Antibody Fv variants against a TfoX N-terminal domain-containing protein

This site on a TfoX N-terminal domain-containing protein from Planctomycetota poses a mixed chemical problem. Phenylalanines, methionines and a tryptophan share its strands and loops with several arginines, so a binder faces greasy and positively charged surface side by side.

Target sequence: MPYDEQLASRVRGLLQRRRGITEKKMFGGIAFLHHGNMVVGVSRDRLMVRVGLDAYEEALQEENVREFDFTGRPMRGWVVVEEPGLVHFEAVKDWTDRAFKFVQTLPKT

Starting Fv: VH: QVQLVQSGAEVKKPGASVKVSCKGSGYTITSDYIHWVRQAPGQRLEWIGEIDTGDSKTKYNQKFKGRVTLTVDISASTAYMELSSLRSEDTAVYYCARQSAITMPALIDIWGQGTLVTVSS VL: DVVMTQSPLSLPVTPGEPASISCRSSQSLLNFIFMNLLNWYLQKPGQSPQLLIYGVSDRESGVPDRFSGSGSGTDFTLKISRVEAEDVGVYYCMQDLQAPWTFGQGTKVEIK

Co-folded model of the target and the binder:
Amino acid sequence: MPYDEQLASRVRGLLQRRRGITEKKMFGGIAFLHHGNMVVGVSRDRLMVRVGLDAYEEALQEENVREFDFTGRPMRGWVVVEEPGLVHFEAVKDWTDRAFKFVQTLPKT
Amino acid sequence: QVQLVQSGAEVKKPGASVKVSCKGSGYTITSDYIHWVRQAPGQRLEWIGEIDTGDSKTKYNQKFKGRVTLTVDISASTAYMELSSLRSEDTAVYYCARQSAITMPALIDIWGQGTLVTVSS
Amino acid sequence: DVVMTQSPLSLPVTPGEPASISCRSSQSLLNFIFMNLLNWYLQKPGQSPQLLIYGVSDRESGVPDRFSGSGSGTDFTLKISRVEAEDVGVYYCMQDLQAPWTFGQGTKVEIK
Repeated sequence: MPYDEQLASRVRGLLQRRRGITEKKMFGGIAFLHHGNMVVGVSRDRLMVRVGLDAYEEALQEENVREFDFTGRPMRGWVVVEEPGLVHFEAVKDWTDRAFKFVQTLPKT
Repeated sequence: QVQLVQSGAEVKKPGASVKVSCKGSGYTITSDYIHWVRQAPGQRLEWIGEIDTGDSKTKYNQKFKGRVTLTVDISASTAYMELSSLRSEDTAVYYCARQSAITMPALIDIWGQGTLVTVSS
Repeated sequence: DVVMTQSPLSLPVTPGEPASISCRSSQSLLNFIFMNLLNWYLQKPGQSPQLLIYGVSDRESGVPDRFSGSGSGTDFTLKISRVEAEDVGVYYCMQDLQAPWTFGQGTKVEIK
């Protein structure tokens, strides 16, 4: 599987009660969008998290967090959380909630 | 409608410089990488370089380093490519193209209409 | 530099028949989060390039489902299940794994 179905299922469960959530497969992974704006994505056992520019530098200092290098340079306002940071459900919930809170501030697309 | 609109065709002599503009229409180019790509007649597309409109950092194809300068004027929502010491083999259509720096999937998906630069004696 | 090699370079096709274009890269296009960074563009006569497929197999919005992409690592294929007159042009594969971004030589698809 190109993405961990258990991780995706946890994210889906965290977002299922929210309005405007859609899913889209891309790059062999799965993305979760709120009114057209991507909130998080799952690729293999990693979570791509849109935290926004204001939270970006602080989020990068957390354990198991890397820049989201897409096409050889970072996507600003995005981080990748590696598997050790996703072992506990509460960690997945925390990252998903942070991303959703940021994305709620964005215009619908 | 988000568009990139380029300046018009140019005819230049060898040794001159050319500066091509690329203006964002329908948005301000503050969160993008603007790429420059050229296509000589009958040839493949060739990447020249990119500029991050957020911090003006550039990355150049080594083939053009020393002859090309990429800049951006945020207040005018316009990116520029300047190519110096022109030769006849620089005759090509020059394109700008947008890649979002903040949204996924971050594709090079919006292209300008192209600017023909002809270098002849 | 990552070298992109396409075949065939010219592809005359009878309308309604399938077409297949091969692209090979000089190194794997897989990034650290397991995305294959291989894209397909179409340049119709007199037009700017337009993105057809990104990430090997994902169609850009508005691209008909007769276009499909496949492959992994270094070997990639674009297929058109039934070629239509509007599909005429030059098709390019392109990698955006590492700078300089590089394109294949192009495959000119034309109606015979």

All structures and binding changes here come from a structure prediction model, and none is measured. Numbering runs sequentially along each chain rather than by an antibody scheme. Each candidate is built on, and compared with, the parent sequence, meaning the best design so far.

Candidate 1. The predicted verdict on heavy-chain S31N/light-chain F34D is improved binding. Light-chain Phe34 in CDR-L1 rests against target Arg44, and aspartate keeps that contact while adding a salt bridge. Heavy-chain position 31 merely trades a glancing contact with target Arg76 for one with Leu53. The charge pair is the likelier cause, though neither mutation is tested alone. Both carry forward.

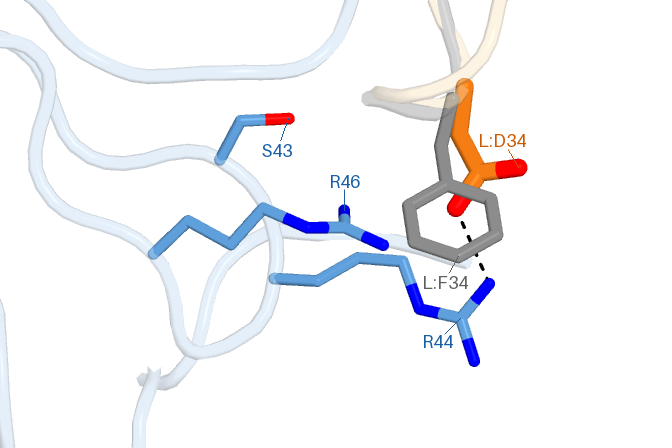
Light-chain F34D is shown with the old side chain gray, the new one orange, and target Ser43, Arg44 and Arg46 blue. Dashes in these pictures mark polar contacts in a single prediction; the discussion ignores those that don't recur across predictions.

Candidate 2. Following heavy-chain A101V/light-chain Y54F, the Fv is predicted to bind far more weakly. In the parent sequence, heavy-chain Ala101 in CDR-H3 hydrogen-bonds backbone to backbone with target Arg76, and light-chain framework Tyr54 lies against target Phe27. The variant cannot be placed reliably. Branched valine may disturb the backbone pairing, but the missing hydroxyl could also matter.

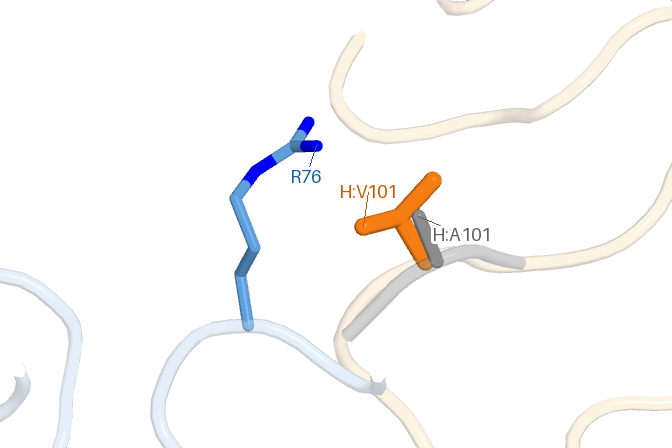
Heavy-chain A101V is shown with target Arg76.

Candidate 3. Heavy-chain K59R/A101Y is likely a large setback for predicted binding. Arginine retains the positive charge that heavy-chain Lys59 holds near target Arg73, while tyrosine adds a ring where CDR-H3 meets the target backbone. No dependable complex emerges. Crowding at heavy-chain position 101 would fit both valine and tyrosine, although each comes with a second mutation.

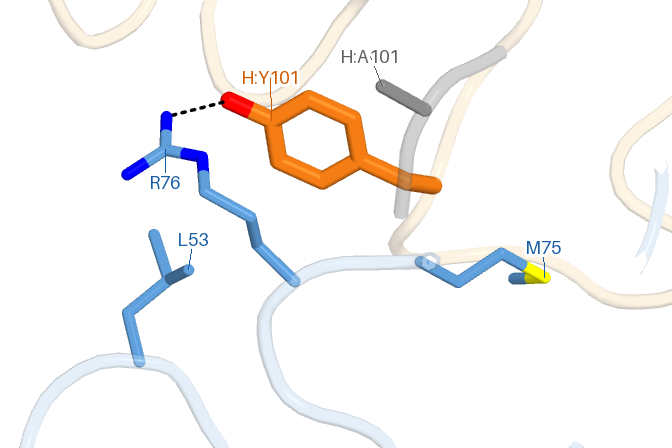
Heavy-chain A101Y appears with target Leu53, Met75 and Arg76.

Candidate 4. Modelled binding, given light-chain I33T/L97V, stays about level. Threonine still meets target Phe68 but loses isoleucine's packing against Arg46 and backbone hydrogen bond to Ser43. Valine gives up faint contacts with target Thr71 and Gly72. Elsewhere, light-chain Trp101 leaves target Arg73, while light-chain Asp34 gains a possibly compensating salt bridge to target Arg46. Neither mutation is kept.

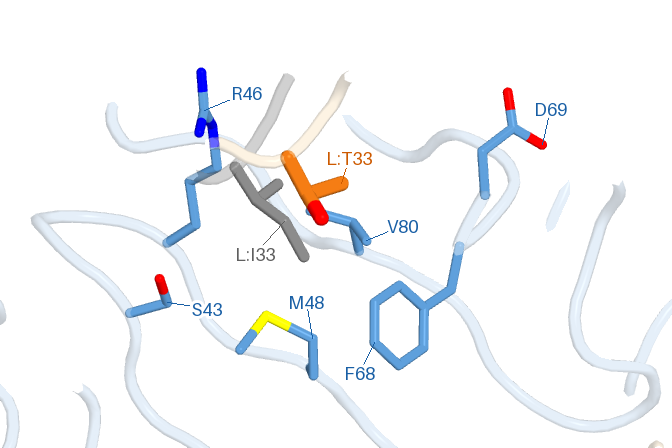
Light-chain I33T appears with target Ser43, Arg46 and Phe68.

Candidate 5. Light-chain F32Y/D58I is worth a look, because it is predicted to impair binding. Tyrosine gains hydrogen bonds to target Arg46 and Asp69 but no longer leans on Arg66. In CDR-L2, isoleucine still touches target Met26 but cannot replace aspartate's hydrogen bond to the Phe27 backbone. That loss may outweigh the gains, though the two effects are not separated.

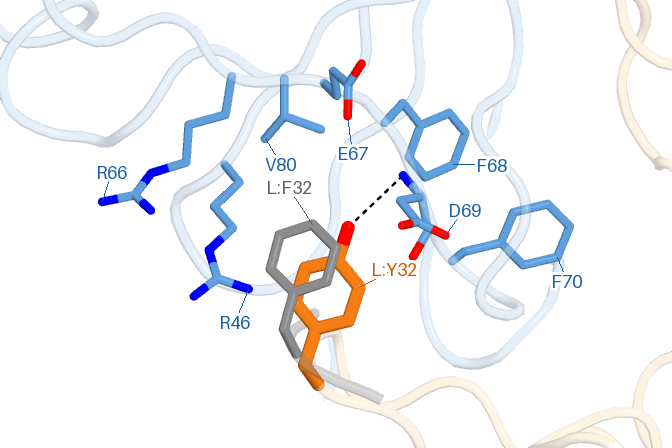
Light-chain F32Y is drawn with target Arg46, Arg66 and Asp69.

Candidate 6. The computed verdict on heavy-chain M104F is greatly improved binding. Methionine at this CDR-H3 position sits among target Met38, Phe68, Phe70, Met75 and Trp78. Phenylalanine keeps those partners and also reaches Met26 and Phe27, suggesting that a broad, rigid ring fills this hydrophobic patch better than a flexible chain. Light-chain Trp101 also gains contact with target Thr71. The mutation carries forward.

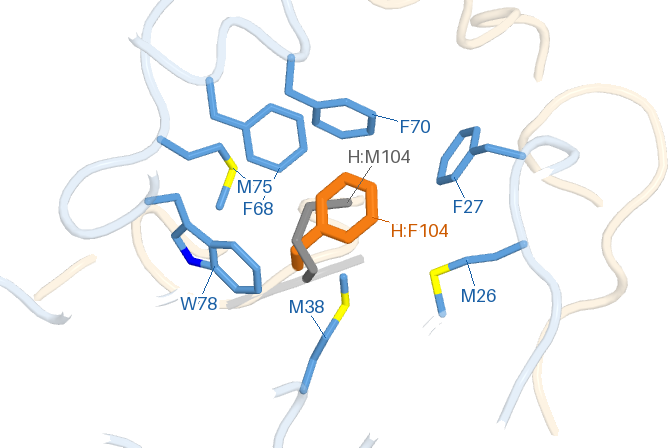
Heavy-chain M104F is shown among target Met26, Phe27, Met38, Phe68, Phe70, Met75 and Trp78.

Candidate 7. Following light-chain F32R, the Fv is expected to bind more strongly. The local contacts do not explain this, since a ring resting on target Arg66 gives way to a like charge beside it. Light-chain Ile33 gains a backbone hydrogen bond to target Arg46 and light-chain Leu37 leaves target Phe27, so CDR-L1 may settle differently. Arginine joins the parent sequence.

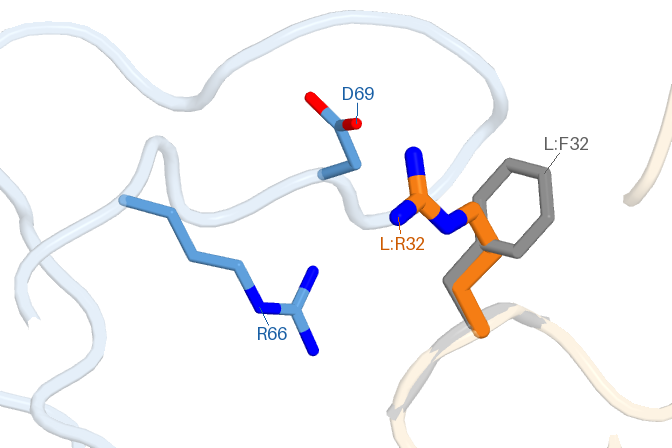
Light-chain F32R appears with target Arg66 and Asp69.

Candidate 8. Heavy-chain I102E/light-chain G55R is predicted to be a large setback. Heavy-chain Ile102 hydrogen-bonds through its backbone to target Arg50 and Trp78, and light-chain Gly55 grazes target Phe27. The variant's placement is too uncertain to read contacts from. Either mutation could put a charge unfavorably close to the hydrophobic patch.

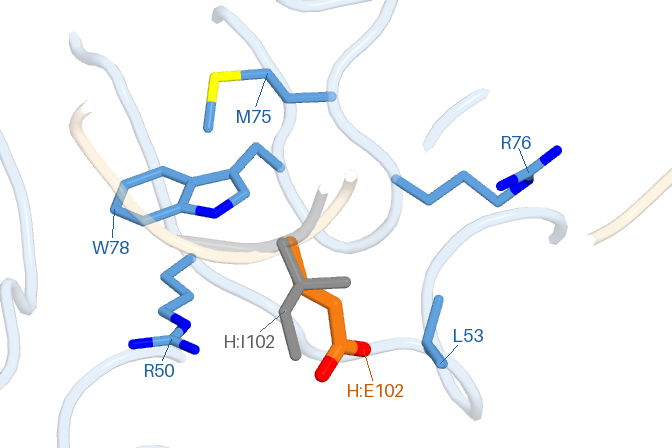
Heavy-chain I102E is drawn with target Arg50, Met75 and Trp78.

Candidate 9. Predicted binding, given light-chain L37W, drops sharply. Leucine lies against target Phe70 and Thr71, whereas tryptophan meets Phe27 and Phe70. Hydrogen bonds from heavy-chain Gln99 to target Thr71 and from light-chain Asn31 to the target Phe70 backbone disappear, as does heavy-chain Ala106's contact with target Met75. The bulky indole probably displaces its neighbors.

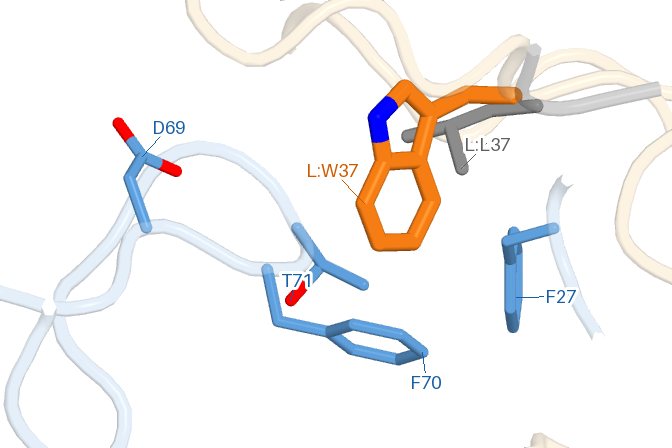
Light-chain L37W is shown with target Phe27, Phe70 and Thr71.

Candidate 10. Light-chain R32D/G55F merits a look, because it greatly impairs modelled binding. Aspartate forms a salt bridge with target Arg66 and a backbone hydrogen bond to Arg46, while phenylalanine reaches Met26 and Phe70. However, heavy-chain Pro105 loses target Met26 and Phe27, and heavy-chain Tyr33 loses its hydrogen bond to target Arg73. The new ring may push CDR-H3 aside, though neither mutation can be blamed alone.

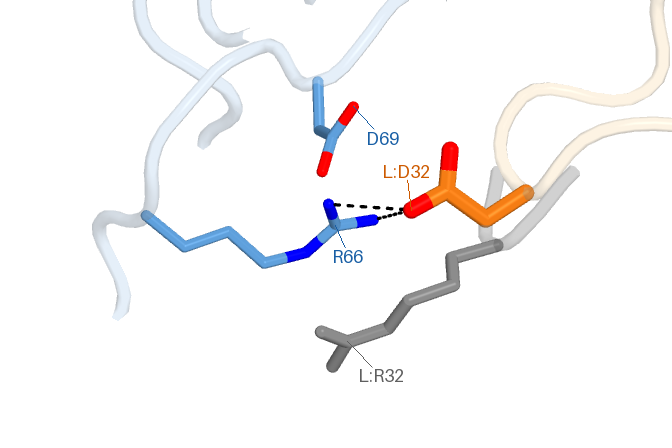
Light-chain R32D appears with target Arg66 and Asp69.

Candidate 11. The predicted verdict on heavy-chain E50R is greatly reduced binding. This CDR-H2 glutamate forms a salt bridge with target Arg73. Arginine still touches that residue but sets positive against positive, and heavy-chain Gln99 loses its hydrogen bond to it. Charge reversal is the natural explanation.

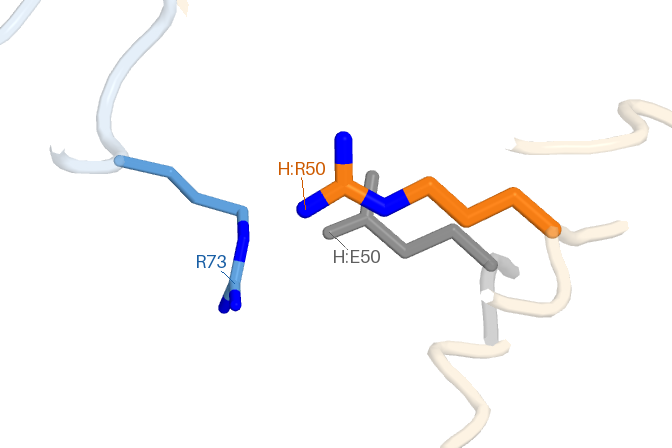
Heavy-chain E50R is drawn with target Arg73.

Candidate 12. Following light-chain W101Y, the Fv is expected to bind about as strongly as before. The CDR-L3 tryptophan rests on target Thr71, whereas tyrosine hydrogen-bonds to that residue's backbone and to Arg73. Light-chain Leu37 also regains target Phe27. The new contacts seem only to offset the lost packing, and tryptophan stays.

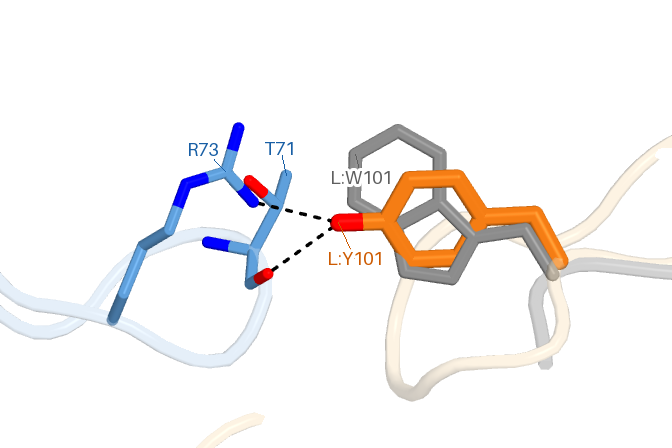
Light-chain W101Y is shown with target Thr71 and Arg73.

Candidate 13. Heavy-chain G54N is likely a wash for predicted binding. This CDR-H2 glycine has no consistent partner, and asparagine only brushes target Arg76, as might be expected at the rim of an interface. Light-chain Leu37 again picks up target Phe27 without evident benefit. The parent sequence stands.

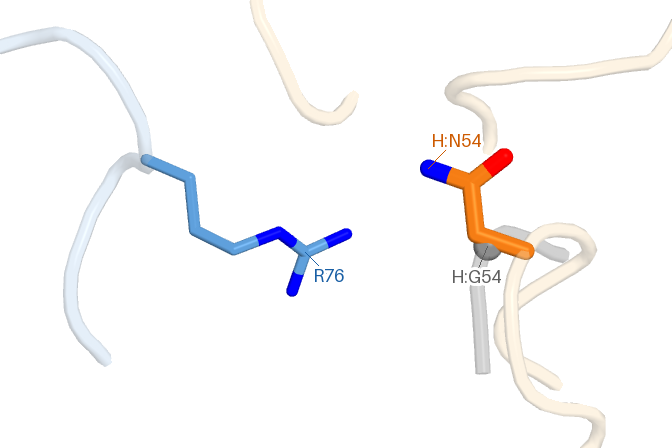
Heavy-chain G54N appears with target Arg76.

Candidate 14. Computed binding, given light-chain L37Y, drops steeply. Tyrosine keeps leucine's contacts with target Phe70 and Thr71, but hydrogen bonds from light-chain Asn31 to target Phe70 and from light-chain Ile33 to target Arg46 are lost. Tryptophan also breaks the Asn31 bond, suggesting that a large ring here distorts CDR-L1.

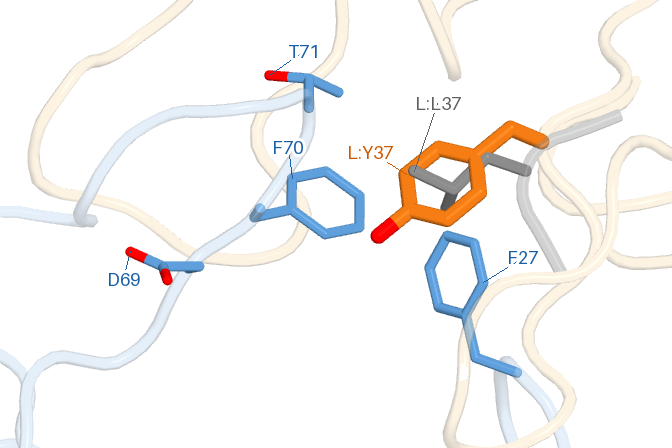
Light-chain L37Y is drawn with target Phe27, Phe70 and Thr71.

Candidate 15. Heavy-chain P105Y deserves a look, because it severely impairs predicted binding. Proline lies against target Met26 and Phe27, directly after heavy-chain Phe104. Tyrosine yields no trustworthy bound structure, so its contacts are unknown. Proline may supply both a compact surface and a backbone constraint that positions the neighboring ring.

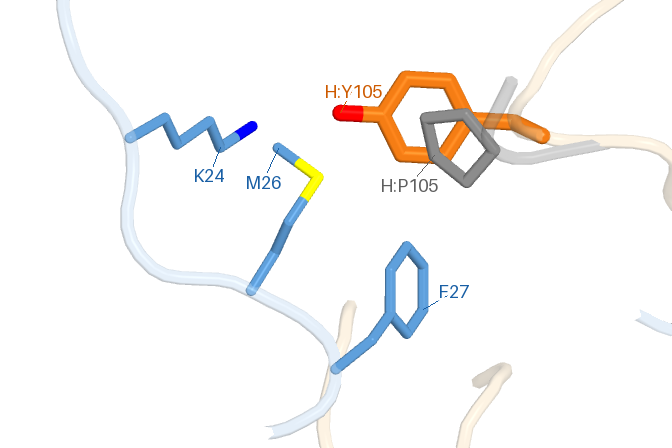
Heavy-chain P105Y is shown with target Lys24, Met26 and Phe27.

Candidate 16. The modelled verdict on light-chain I33F/M35F is essentially unchanged binding. Both rings keep the old contacts around target Phe68 and add Met48, and light-chain Phe33 also reaches target Asp69 and Val80. Light-chain Asp34, between them, loses its salt bridge to target Arg46, which may cancel the extra packing. Neither mutation is kept.

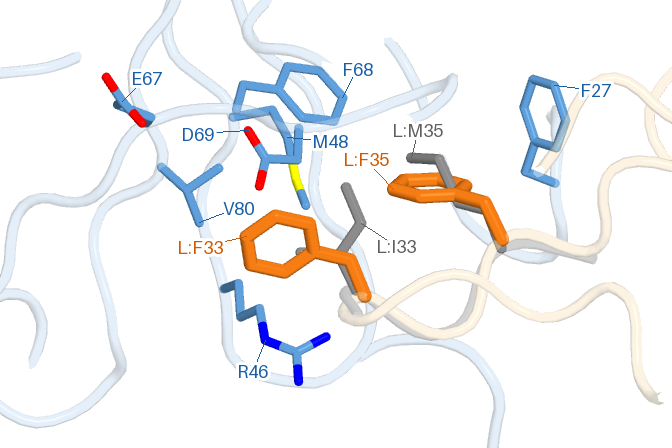
Light-chain I33F/M35F appears with target Phe27, Arg46, Met48, Phe68, Asp69 and Val80.

The best design overall is candidate 7, which carries heavy-chain S31N/M104F and light-chain F32R/F34D and is predicted to bind far better than the starting Fv.

Final Fv: VH: QVQLVQSGAEVKKPGASVKVSCKGSGYTITNDYIHWVRQAPGQRLEWIGEIDTGDSKTKYNQKFKGRVTLTVDISASTAYMELSSLRSEDTAVYYCARQSAITFPALIDIWGQGTLVTVSS VL: DVVMTQSPLSLPVTPGEPASISCRSSQSLLNRIDMNLLNWYLQKPGQSPQLLIYGVSDRESGVPDRFSGSGSGTDFTLKISRVEAEDVGVYYCMQDLQAPWTFGQGTKVEIK

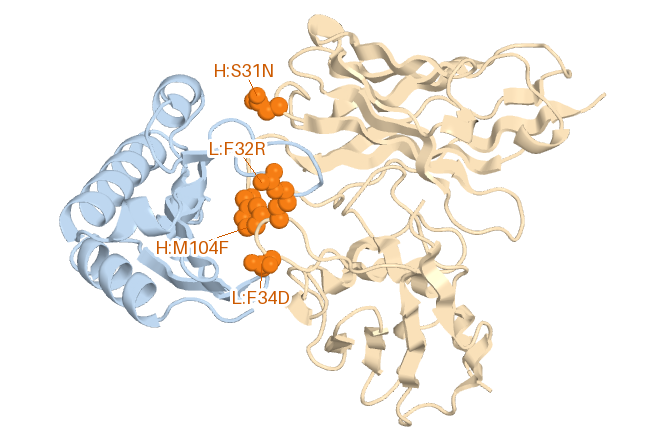
The whole final complex is shown with the target pale blue, the binder pale orange, and side chains that differ from the start as orange spheres.

The predictions favor a closely fitted hydrophobic center. Phenylalanine at heavy-chain position 104 suits the patch around target Phe27, Phe68, Phe70 and Trp78, supported by compact heavy-chain Pro105 and Ala106 and by light-chain Leu37. Light-chain positions 33 and 35 accept either isoleucine and methionine or a pair of phenylalanines.

Around that center, they favor acids at heavy-chain position 50, facing target Arg73, and probably at light-chain position 34, facing target Arg44 and Arg46. The best model also pairs heavy-chain Asp52 with target Arg76 and holds hydrogen bonds from heavy-chain Tyr33 and Gln99 and light-chain Asn31 and Asp58. Charge matching is an incomplete guide, since arginine outperforms phenylalanine at light-chain position 32 despite nearby target Arg66.

The predictions argue against arginine at heavy-chain position 50, large aromatics at light-chain position 37 and tyrosine at heavy-chain position 105. Paired mutations warn less certainly against enlarging heavy-chain Ala101 or light-chain Gly55, placing an acid at heavy-chain position 102, or giving up the hydrogen bond from light-chain Asp58.